Mutating an antibody Fv against bacterial thioredoxin

A methionine in a surface loop of bacterial thioredoxin lies at the centre of this site, and in the starting antibody Fv both variable domains gather around it. The structures and the binding outcomes described here all come from computation, and none has been measured.

Target sequence: MANNNVVSLGDDTFKQEVLEATGPILVDFWAPWCGPCKMLGPVVEELAGDYQGKAKICKLNVDESSKTAGEFGVMSIPTMVVFKDGKEVNRLVGFMPKANIAKVLDQIL

Starting Fv: VH: QVQLVQSGAEVKKPGASVKVSCKAFGYTFTTAAIHWVRQAPGQGLEWVGWITPFRGTTNYAQKFQGRVTMTRDTSISTAYMELSRLRSDDTAVYYCARQGYEKYLRASLDYWGQGTMVTVSS VL: DIQMTQSPSSVSASVGDRVTIACRASQSVYSNLNWYQQRPGKAPQLLIYAASYLQSGVPSRFSGSGSGTDFTLTINSLQPEDFATYYCQQLQDEPVTFGGGTKLEIK

A model of the two together, with the target as the first chain:
Amino acid sequence: MANNNVVSLGDDTFKQEVLEATGPILVDFWAPWCGPCKMLGPVVEELAGDYQGKAKICKLNVDESSKTAGEFGVMSIPTMVVFKDGKEVNRLVGFMPKANIAKVLDQIL
Amino acid sequence: QVQLVQSGAEVKKPGASVKVSCKAFGYTFTTAAIHWVRQAPGQGLEWVGWITPFRGTTNYAQKFQGRVTMTRDTSISTAYMELSRLRSDDTAVYYCARQGYEKYLRASLDYWGQGTMVTVSS
Amino acid sequence: DIQMTQSPSSVSASVGDRVTIACRASQSVYSNLNWYQQRPGKAPQLLIYAASYLQSGVPSRFSGSGSGTDFTLTINSLQPEDFATYYCQQLQDEPVTFGGGTKLEIK
Repeated sequence: MANNNVVSLGDDTFKQEVLEATGPILVDFWAPWCGPCKMLGPVVEELAGDYQGKAKICKLNVDESSKTAGEFGVMSIPTMVVFKDGKEVNRLVGFMPKANIAKVLDQIL
Repeated sequence: QVQLVQSGAEVKKPGASVKVSCKAFGYTFTTAAIHWVRQAPGQGLEWVGWITPFRGTTNYAQKFQGRVTMTRDTSISTAYMELSRLRSDDTAVYYCARQGYEKYLRASLDYWGQGTMVTVSS
Repeated sequence: DIQMTQSPSSVSASVGDRVTIACRASQSVYSNLNWYQQRPGKAPQLLIYAASYLQSGVPSRFSGSGSGTDFTLTINSLQPEDFATYYCQQLQDEPVTFGGGTKLEIK
């Protein structure tokens, strides 16, 4: 494993870990049955390593945490929602390469 | 017993604005996005946009950018869609619909309002 | 934008018939494809979600299949209440898009 792990979120932890936290946070909304989510998983893991100390990289399994997915209007997966200081500042729908995600994160560091 | 109840029919002149309401019953209003979809007479369904009542985040179809505003009042569980600078081709039934999740996050528009007819004529 | 193409645009059928309606997406929507039934003068109603799951209260004579770009709605043993217009809809990407509709008429 790289120096940092992707933080696993649930409905009970989302507020504390994302909404009440400071700094840049990326939340990957995914599910095990989702093919493109499986392709994005390794990319998200690389980002967690690369952004250790700079941004918090999280994932939320929508099958286990549907309340949060519903509250943020996630209609398809994968969807990455990007927060800064507890406020949504961007969202990225669908699979995309690491470099594209990194550009978004770099804009809010 | 989820239900969405919309405001009544409107007749407007070109250039005016219309604001349609959608009151939600039978679920926690902040847990699901509300979509707006219209249907011109004899035509198919056209997506206008969505709003998340939790944070008020909106996303509009490009066709409506600059003319549509979606808002909500969580204290009365009501979503609104306002369309400005109306034209005759905006004549349609306007529906609100809830983004539901069946068997986990398998998103759909699971409950629809009854529709609001908006007629734009001189 | 993901374009949804339905065929046929209309079909005439008799009570008891089996009817198949096709929906094609211009790019993969995986299984994020829904079907709606709209009776004349009424709001659409969700029939099938995630390509193949029946909404609560929908009769088992309805079924959906497919993934990726090609999807099918099948109605076995048509009933009088099934004469309506059917729409497919993708929720994979924005803008959300619907097929043009398939009107099912009594023969």

Numbering runs sequentially along each chain. Antibody residues carry VH or VL, and those without a prefix belong to thioredoxin. Each mutant is compared with its parent, the best design up to that point.

The methionine is Met75, initially surrounded by VH Gln99, VH Ala107, VL Leu91, VL Glu94 and VL Val96. CDR-H2 lies against the helix bearing Glu71 and Phe72, while CDR-H3 reaches across Val74 toward Val62.

1. VH Tyr101Thr + VH Leu105Met + VL Tyr30Glu is predicted to be strongly deleterious. In the parent, VH Tyr101 lies against Ala69, Gly70 and Val74 and hydrogen-bonds to the backbone of Ala69 and Val74. VH Leu105 touches Val62, and VL Tyr30 rests on Pro36. The mutant cannot be placed reliably, so its contacts are unknown. Losing the aromatic rings is a plausible cost, but no single mutation can be blamed.

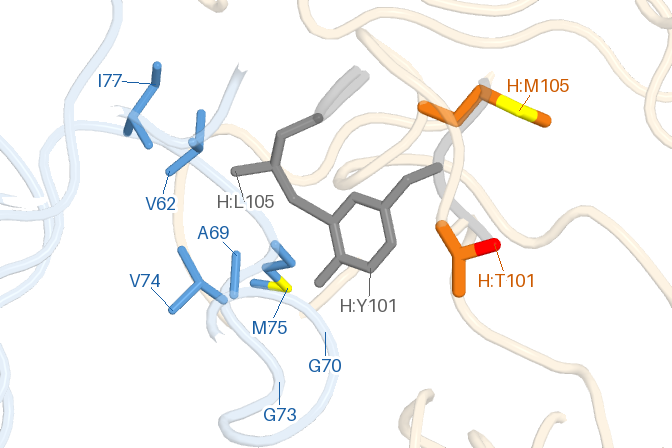
VH Tyr101Thr + VH Leu105Met overlaid on the parent's pose near Val62, Ala69 and Val74, with old side chains gray, new ones orange and target residues blue. These views use one predicted model apiece and draw its polar contacts as dashes; the discussion ignores those that don't recur across predictions.

2. VH Gln99Leu, in CDR-H3, is predicted to be strongly beneficial and becomes the parent. The glutamine touches Met75 and hydrogen-bonds to the Val74 backbone. Leucine gives up that bond and sits against both Gly73 and Met75, while VH Leu105 gains contact with Trp33 and Ser76. Burying an amide means stripping away its water, so beside a methionine a nonpolar side chain is probably worth more than the hydrogen bond.

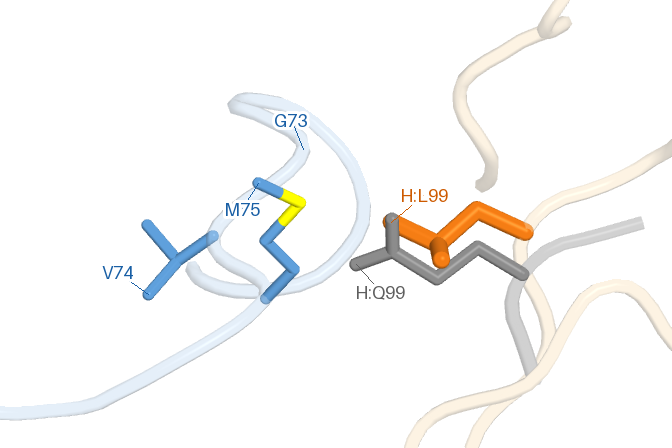
VH Gln99Leu beside Gly73, Val74 and Met75.

3. For VH Leu105Ser + VH Ala107Leu + VL Gln92Ser, the prediction is strongly deleterious. The parent has VH Leu105 among Trp33, Val62, Ser76 and Ile77, VH Ala107 against Met75, and the VL Gln92 backbone bonded to Ser76. No dependable model of the mutant complex emerges. Serine may leave the hydrophobic patch uncovered and the new leucine may crowd Met75, although both ideas rest on the parent's structure alone.

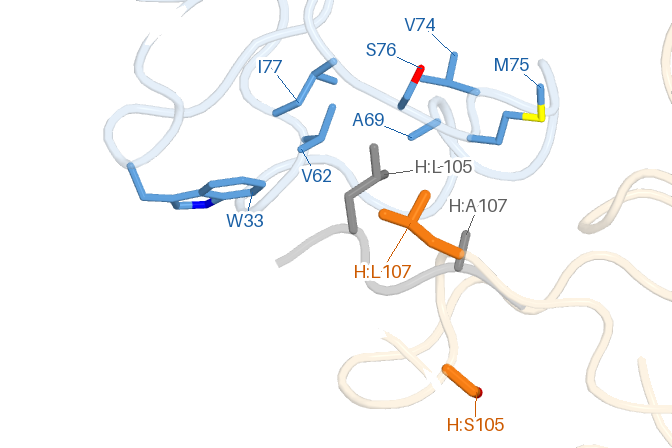
VH Leu105Ser + VH Ala107Leu superimposed on the parent's pose, with Trp33, Val62, Met75 and Ile77.

4. VH Phe54Leu + VH Tyr104Gly + VL Asn32Asp is predicted to be deleterious. VH Phe54 in CDR-H2 spans Leu19, Glu71 and Phe72, whereas leucine reaches only Glu71. Glycine at VH 104 gives up most of the contact with Trp33, and aspartate at VL 32 loses the asparagine's hydrogen bond to the Met75 backbone. VH Leu105 also comes away from Trp33 and Ser76. The interface thins in several places at once, so the cost cannot be apportioned.

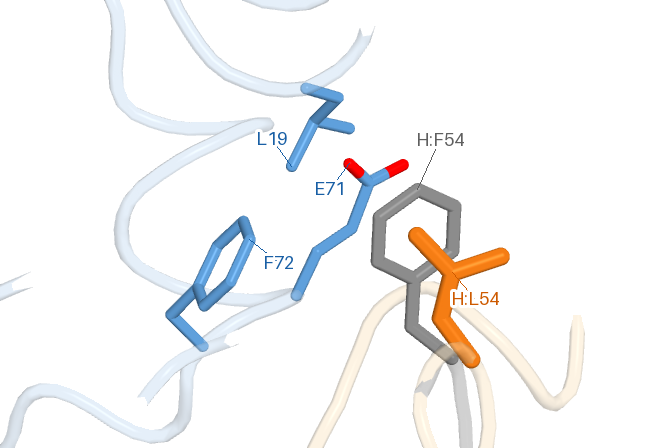
VH Phe54Leu with Leu19, Glu71 and Phe72.

5. On its own, VH Tyr101Pro is predicted to be deleterious. The tyrosine covers Gly70 and Val74 and bonds to the backbone of Ala69 and Val74. Proline makes no persistent contact, and VH Tyr104 loses its hold on Trp33 as well. Proline lacks both the reach and the hydrogen-bond donors of tyrosine, and its constrained backbone may also reshape CDR-H3.

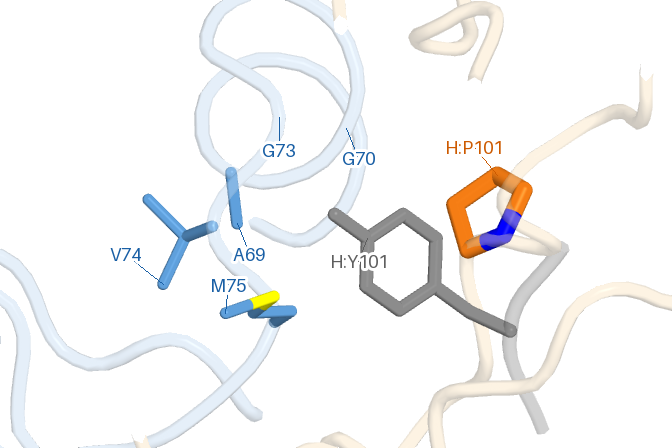
VH Tyr101Pro near Ala69, Gly70 and Val74.

6. A strongly deleterious effect is predicted for VL Leu91Phe, in CDR-L3. Leucine and phenylalanine both touch Met75, so the contacts alone do not explain it. The likeliest reading is steric: the space beside the methionine accommodates a branched aliphatic group more easily than a larger, rigid ring.

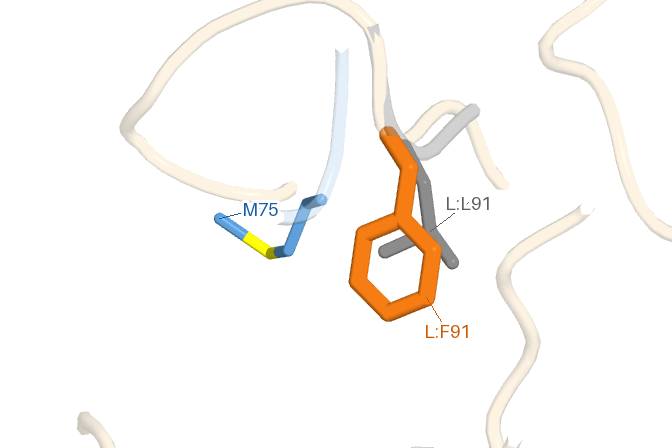
VL Leu91Phe next to Met75.

7. VH Leu99Tyr + VH Leu105Ile + VL Leu91Arg is also predicted to be strongly deleterious. Tyrosine at VH 99 stays on Met75 and bonds to its backbone, but leaves Gly73. Isoleucine at VH 105 keeps only Trp33, arginine at VL 91 merely grazes Met75 and Ser76, and VL Asn32 loses its hydrogen bond. New contacts from VH Tyr101 to Ser66 and from VH Tyr104 to Val62 and Ser76 do not compensate. A charge in the nonpolar surroundings of Met75 is one of several possible causes.

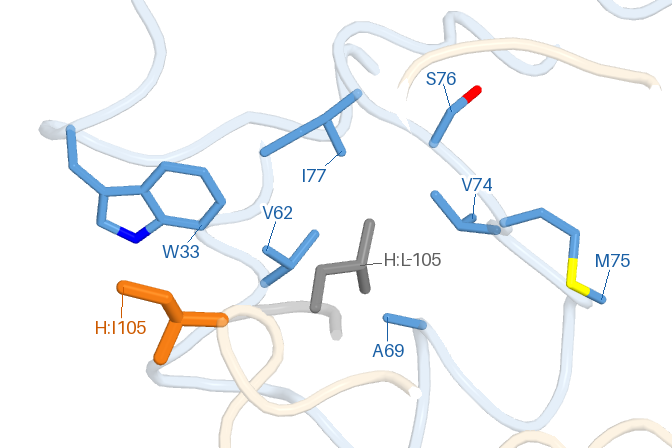
VH Leu105Ile with Trp33, Val62, Ser76 and Ile77.

8. VH Leu105Phe is predicted to be beneficial and is carried forward. The ring keeps the leucine's contacts with Trp33, Val62, Ser76 and Ile77 and extends to Ala69, Val74 and Met75. Elsewhere, VL Asp93 meets the target's Val93, and VL Asn32 loses its bond to the Met75 backbone. This broad, mostly hydrophobic patch seems to have room that leucine leaves unfilled, which would explain why the same substitution fares so differently here and at VL 91.

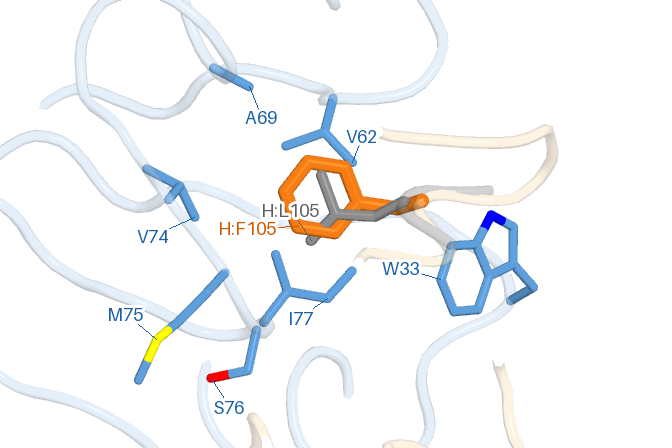
VH Leu105Phe among Trp33, Val62, Ala69, Val74 and Ile77.

9. In CDR-H1, VH Thr31Ser is predicted to be neutral, and the parent stays. Either residue only brushes Gly70 and Glu71, so the threonine's methyl group apparently contributes little. The hydrogen bond from VL Asn32 to the Met75 backbone returns without evident advantage.

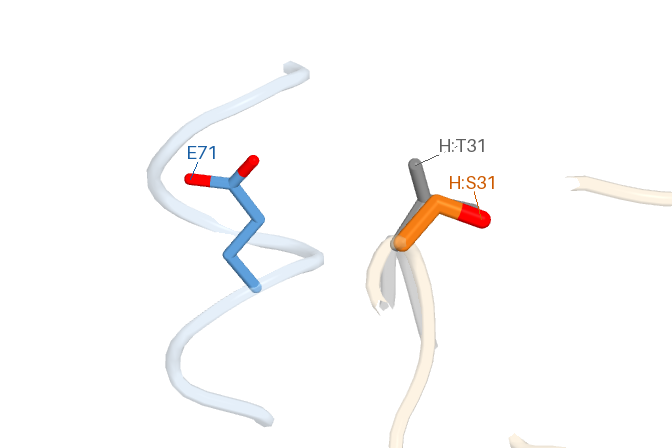
VH Thr31Ser beside Glu71.

10. VH Ala32Leu + VL Gln92Tyr + VL Glu94Thr is predicted to be beneficial, and all three mutations pass into the new parent. Tyrosine at VL 92 retains the main-chain hydrogen bond to Ser76 and lays its side chain against Ser76 and Val93. Threonine at VL 94 touches Met75 as glutamate does, but without the charge. VH 32 remains marginal to Gly70, although its neighbour VH Thr31 gains a backbone-to-backbone bond with Glu71. Any of these changes could contribute to the gain.

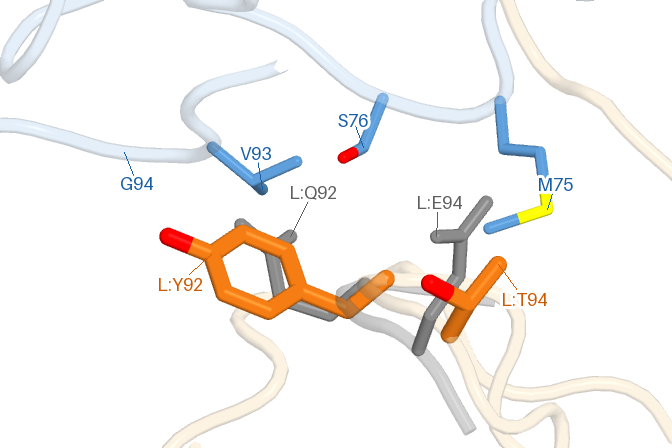
VL Gln92Tyr + VL Glu94Thr with Met75, Ser76 and Val93 of the target.

11. The prediction for VH Leu32Gln + VH Leu99Gly + VH Tyr104Thr is strongly deleterious. VH 32 still only skims Gly70, but glycine at VH 99 loses the leucine's contacts with Gly73 and Met75. Threonine at VH 104 scarcely reaches Trp33, and VH Phe105 loses that residue too. VH Ala107 comes into contact with Met75, yet a methyl group is unlikely to replace a leucine. A cavity at VH 99 is a reasonable suspect, though this mutant does not isolate it.

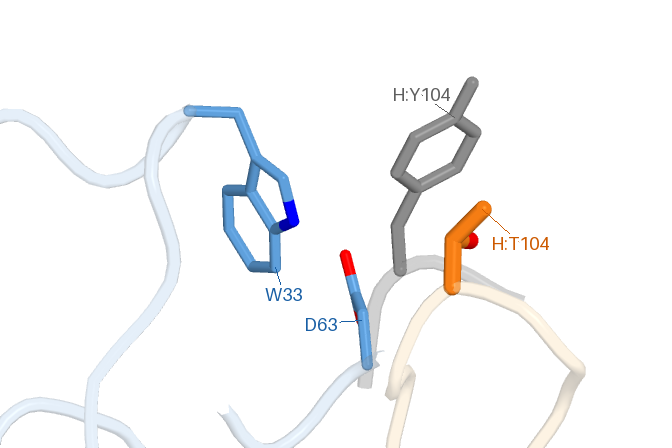
VH Tyr104Thr near Trp33 and Asp63.

12. VL Asp93Val is predicted to be neutral and is not retained. Aspartate and valine both rest against the target's Val93, on a strand. Since a charged and a nonpolar side chain serve about equally, the position is probably exposed enough that hydrophobicity earns little.

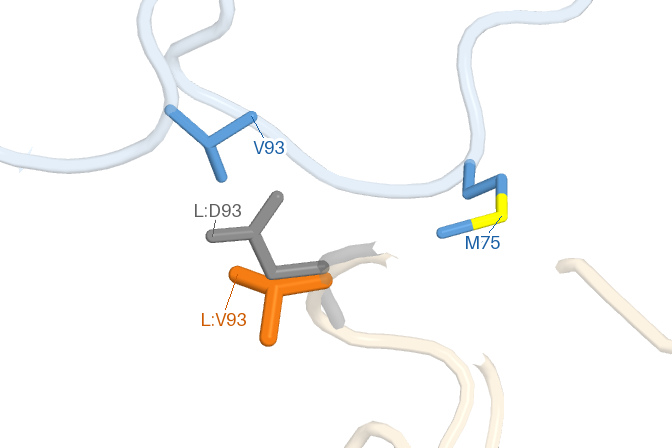
VL Asp93Val with the target's Met75 and Val93.

13. VL Asn32Val, in CDR-L1, likewise comes out neutral in the prediction, leaving the parent unchanged. In this parent the asparagine makes only glancing contact with Met75 and Ser76, so there is no hydrogen bond to forfeit. Valine settles against Ser76 and VH Ala107 meets Met75, with no appreciable net effect.

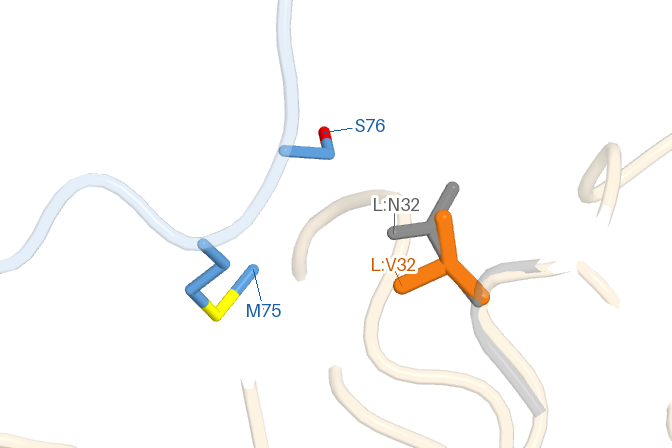
VL Asn32Val beside Met75 and Ser76.

14. VH Arg55Glu + VH Phe105Ser + VL Tyr92Ala is predicted to be strongly deleterious. Glutamate at VH 55 keeps Phe72 but loses Leu19 and the arginine's bond to the Gly86 backbone. Serine at VH 105 bonds to Asp63 but retains only Val62 from the patch under the ring. Alanine at VL 92 preserves just the main-chain bond to Ser76. VH Tyr101 picks up a bond to the Ala69 backbone, VH Arg106 meets Trp33 and VH Ala107 meets Met75, but these gains seem a poor exchange for so much buried surface.

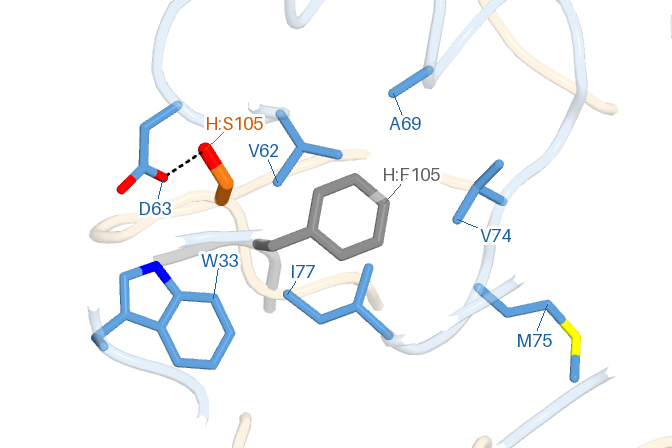
VH Phe105Ser with Trp33, Val62, Asp63, Val74 and Ile77.

15. Taken alone, VH Tyr104Gly is predicted to be neutral, and the parent keeps its tyrosine. The ring leans on Trp33, whereas glycine hardly reaches Trp33 or Asp63, and VH Ala107 gains contact with Met75. The ring therefore looks dispensable. This suggests that mutants 4 and 11 suffer mainly from their other mutations, with the caveat that mutant 4 has a different parent and mutant 11 uses threonine.

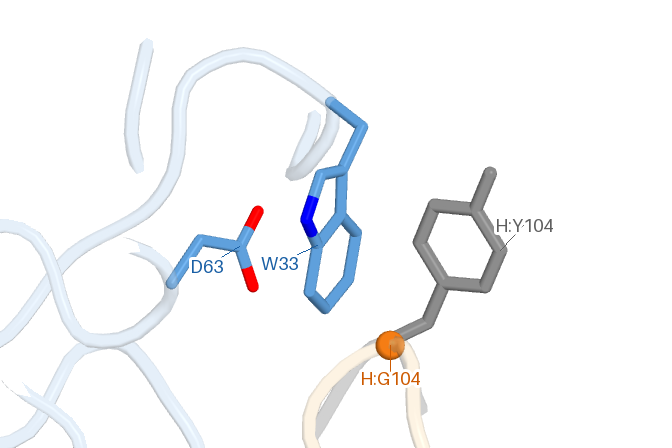
VH Tyr104Gly near Trp33 and Asp63.

16. With VH Thr52Ser + VH Phe54Ile + VL Tyr92Ser, the predicted effect is strongly deleterious. Serine at VH 52 trades contact with Phe72 for a bond to the Glu71 backbone. Isoleucine at VH 54 loses Leu19 and Phe72, just as leucine does in mutant 4. Serine at VL 92 keeps the main-chain bond but lacks the ring that covers Ser76 and Val93. Although VH Trp50 gains Gly73, lost packing in both CDR-H2 and CDR-L3 probably dominates.

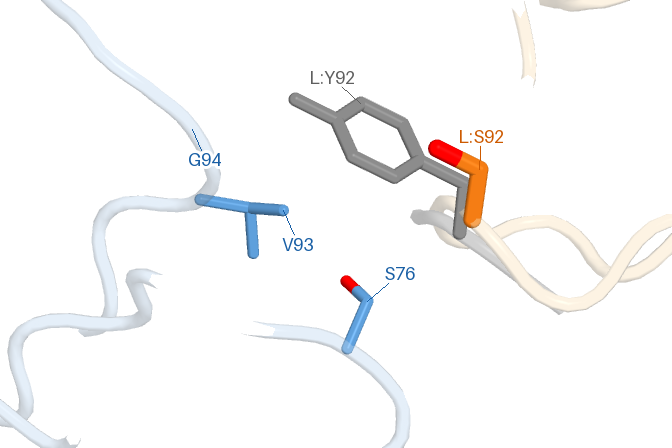
VL Tyr92Ser with Ser76, Val93 and Gly94 of the target.

17. VL Val96Trp is predicted to be strongly deleterious. Tryptophan touches Met75 as valine does, and VH His35 and VH Ala107 now meet the methionine too. However, VL Thr94 loses Met75 and VL Tyr92 no longer lies against Ser76. The bulky indole appears to displace its CDR-L3 neighbours, echoing the crowding suspected at VL 91.

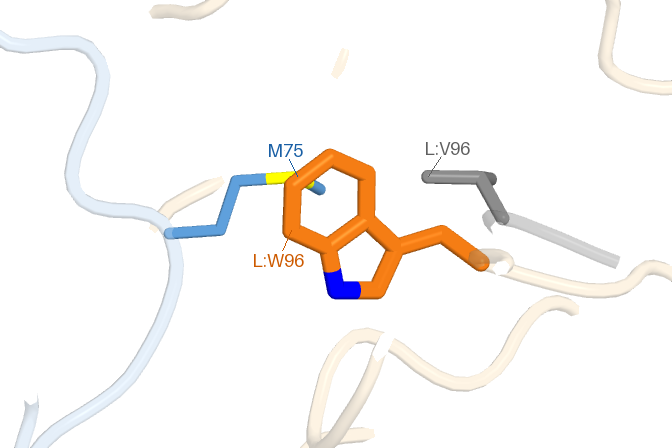
VL Val96Trp next to Met75.

18. VL Tyr92Phe is predicted to be neutral, so tyrosine remains. Phenylalanine makes the same main-chain bond to Ser76 and the same contacts with Ser76 and Val93. Whatever the side chain contributes here seems to come from the ring, with little help from the hydroxyl.

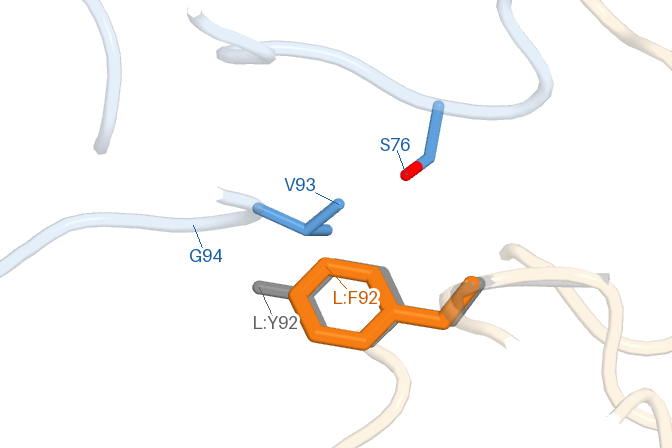
VL Tyr92Phe with Ser76, Val93 and Gly94 of the target.

The best design of the series is mutant 10, which differs from the start by VH Ala32Leu + VH Gln99Leu + VH Leu105Phe + VL Gln92Tyr + VL Glu94Thr. Its predicted binding is far better than that of the starting Fv, and its interface is modelled with confidence.

Its sequence: VH: QVQLVQSGAEVKKPGASVKVSCKAFGYTFTTLAIHWVRQAPGQGLEWVGWITPFRGTTNYAQKFQGRVTMTRDTSISTAYMELSRLRSDDTAVYYCARLGYEKYFRASLDYWGQGTMVTVSS VL: DIQMTQSPSSVSASVGDRVTIACRASQSVYSNLNWYQQRPGKAPQLLIYAASYLQSGVPSRFSGSGSGTDFTLTINSLQPEDFATYYCQQLYDTPVTFGGGTKLEIK

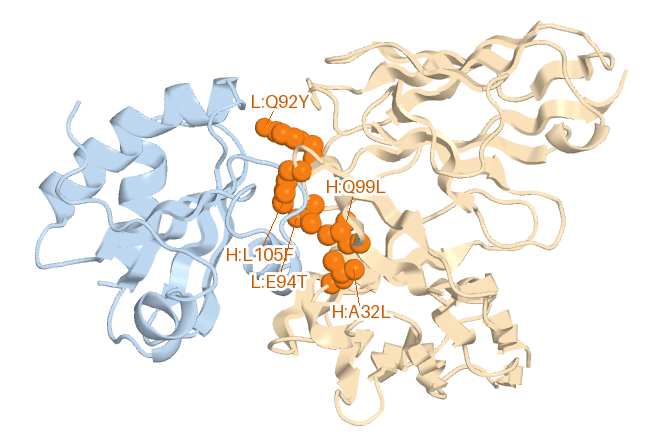
The final complex, with thioredoxin pale blue, the Fv pale orange and side chains that differ from the start as orange spheres.

Against this target, the predictions favor a close-fitting, largely nonpolar enclosure for Met75, made of leucine at VH 99 and VL 91 and valine at VL 96. Large rings at those VL positions are to be avoided. Aromatic bulk is favored at VH 105, where phenylalanine covers the patch formed by Trp33, Val62, Val74 and Ile77. Tyrosine is also worth keeping at VH 101, where it lies over Gly70 and bonds to the Val74 backbone.

With less certainty, because the evidence comes from combined mutations, they favor an aromatic ring at VL 92 over Ser76 and Val93, threonine at VL 94, and VH Phe54 and VH Arg55 against Leu19 and Phe72. VH 31, VH 104, VL 32 and VL 93 each tolerate the single substitution tried. Mutants that put glycine, serine or a charge into the hydrophobic centre are all predicted to fare poorly, even when they gain a hydrogen bond.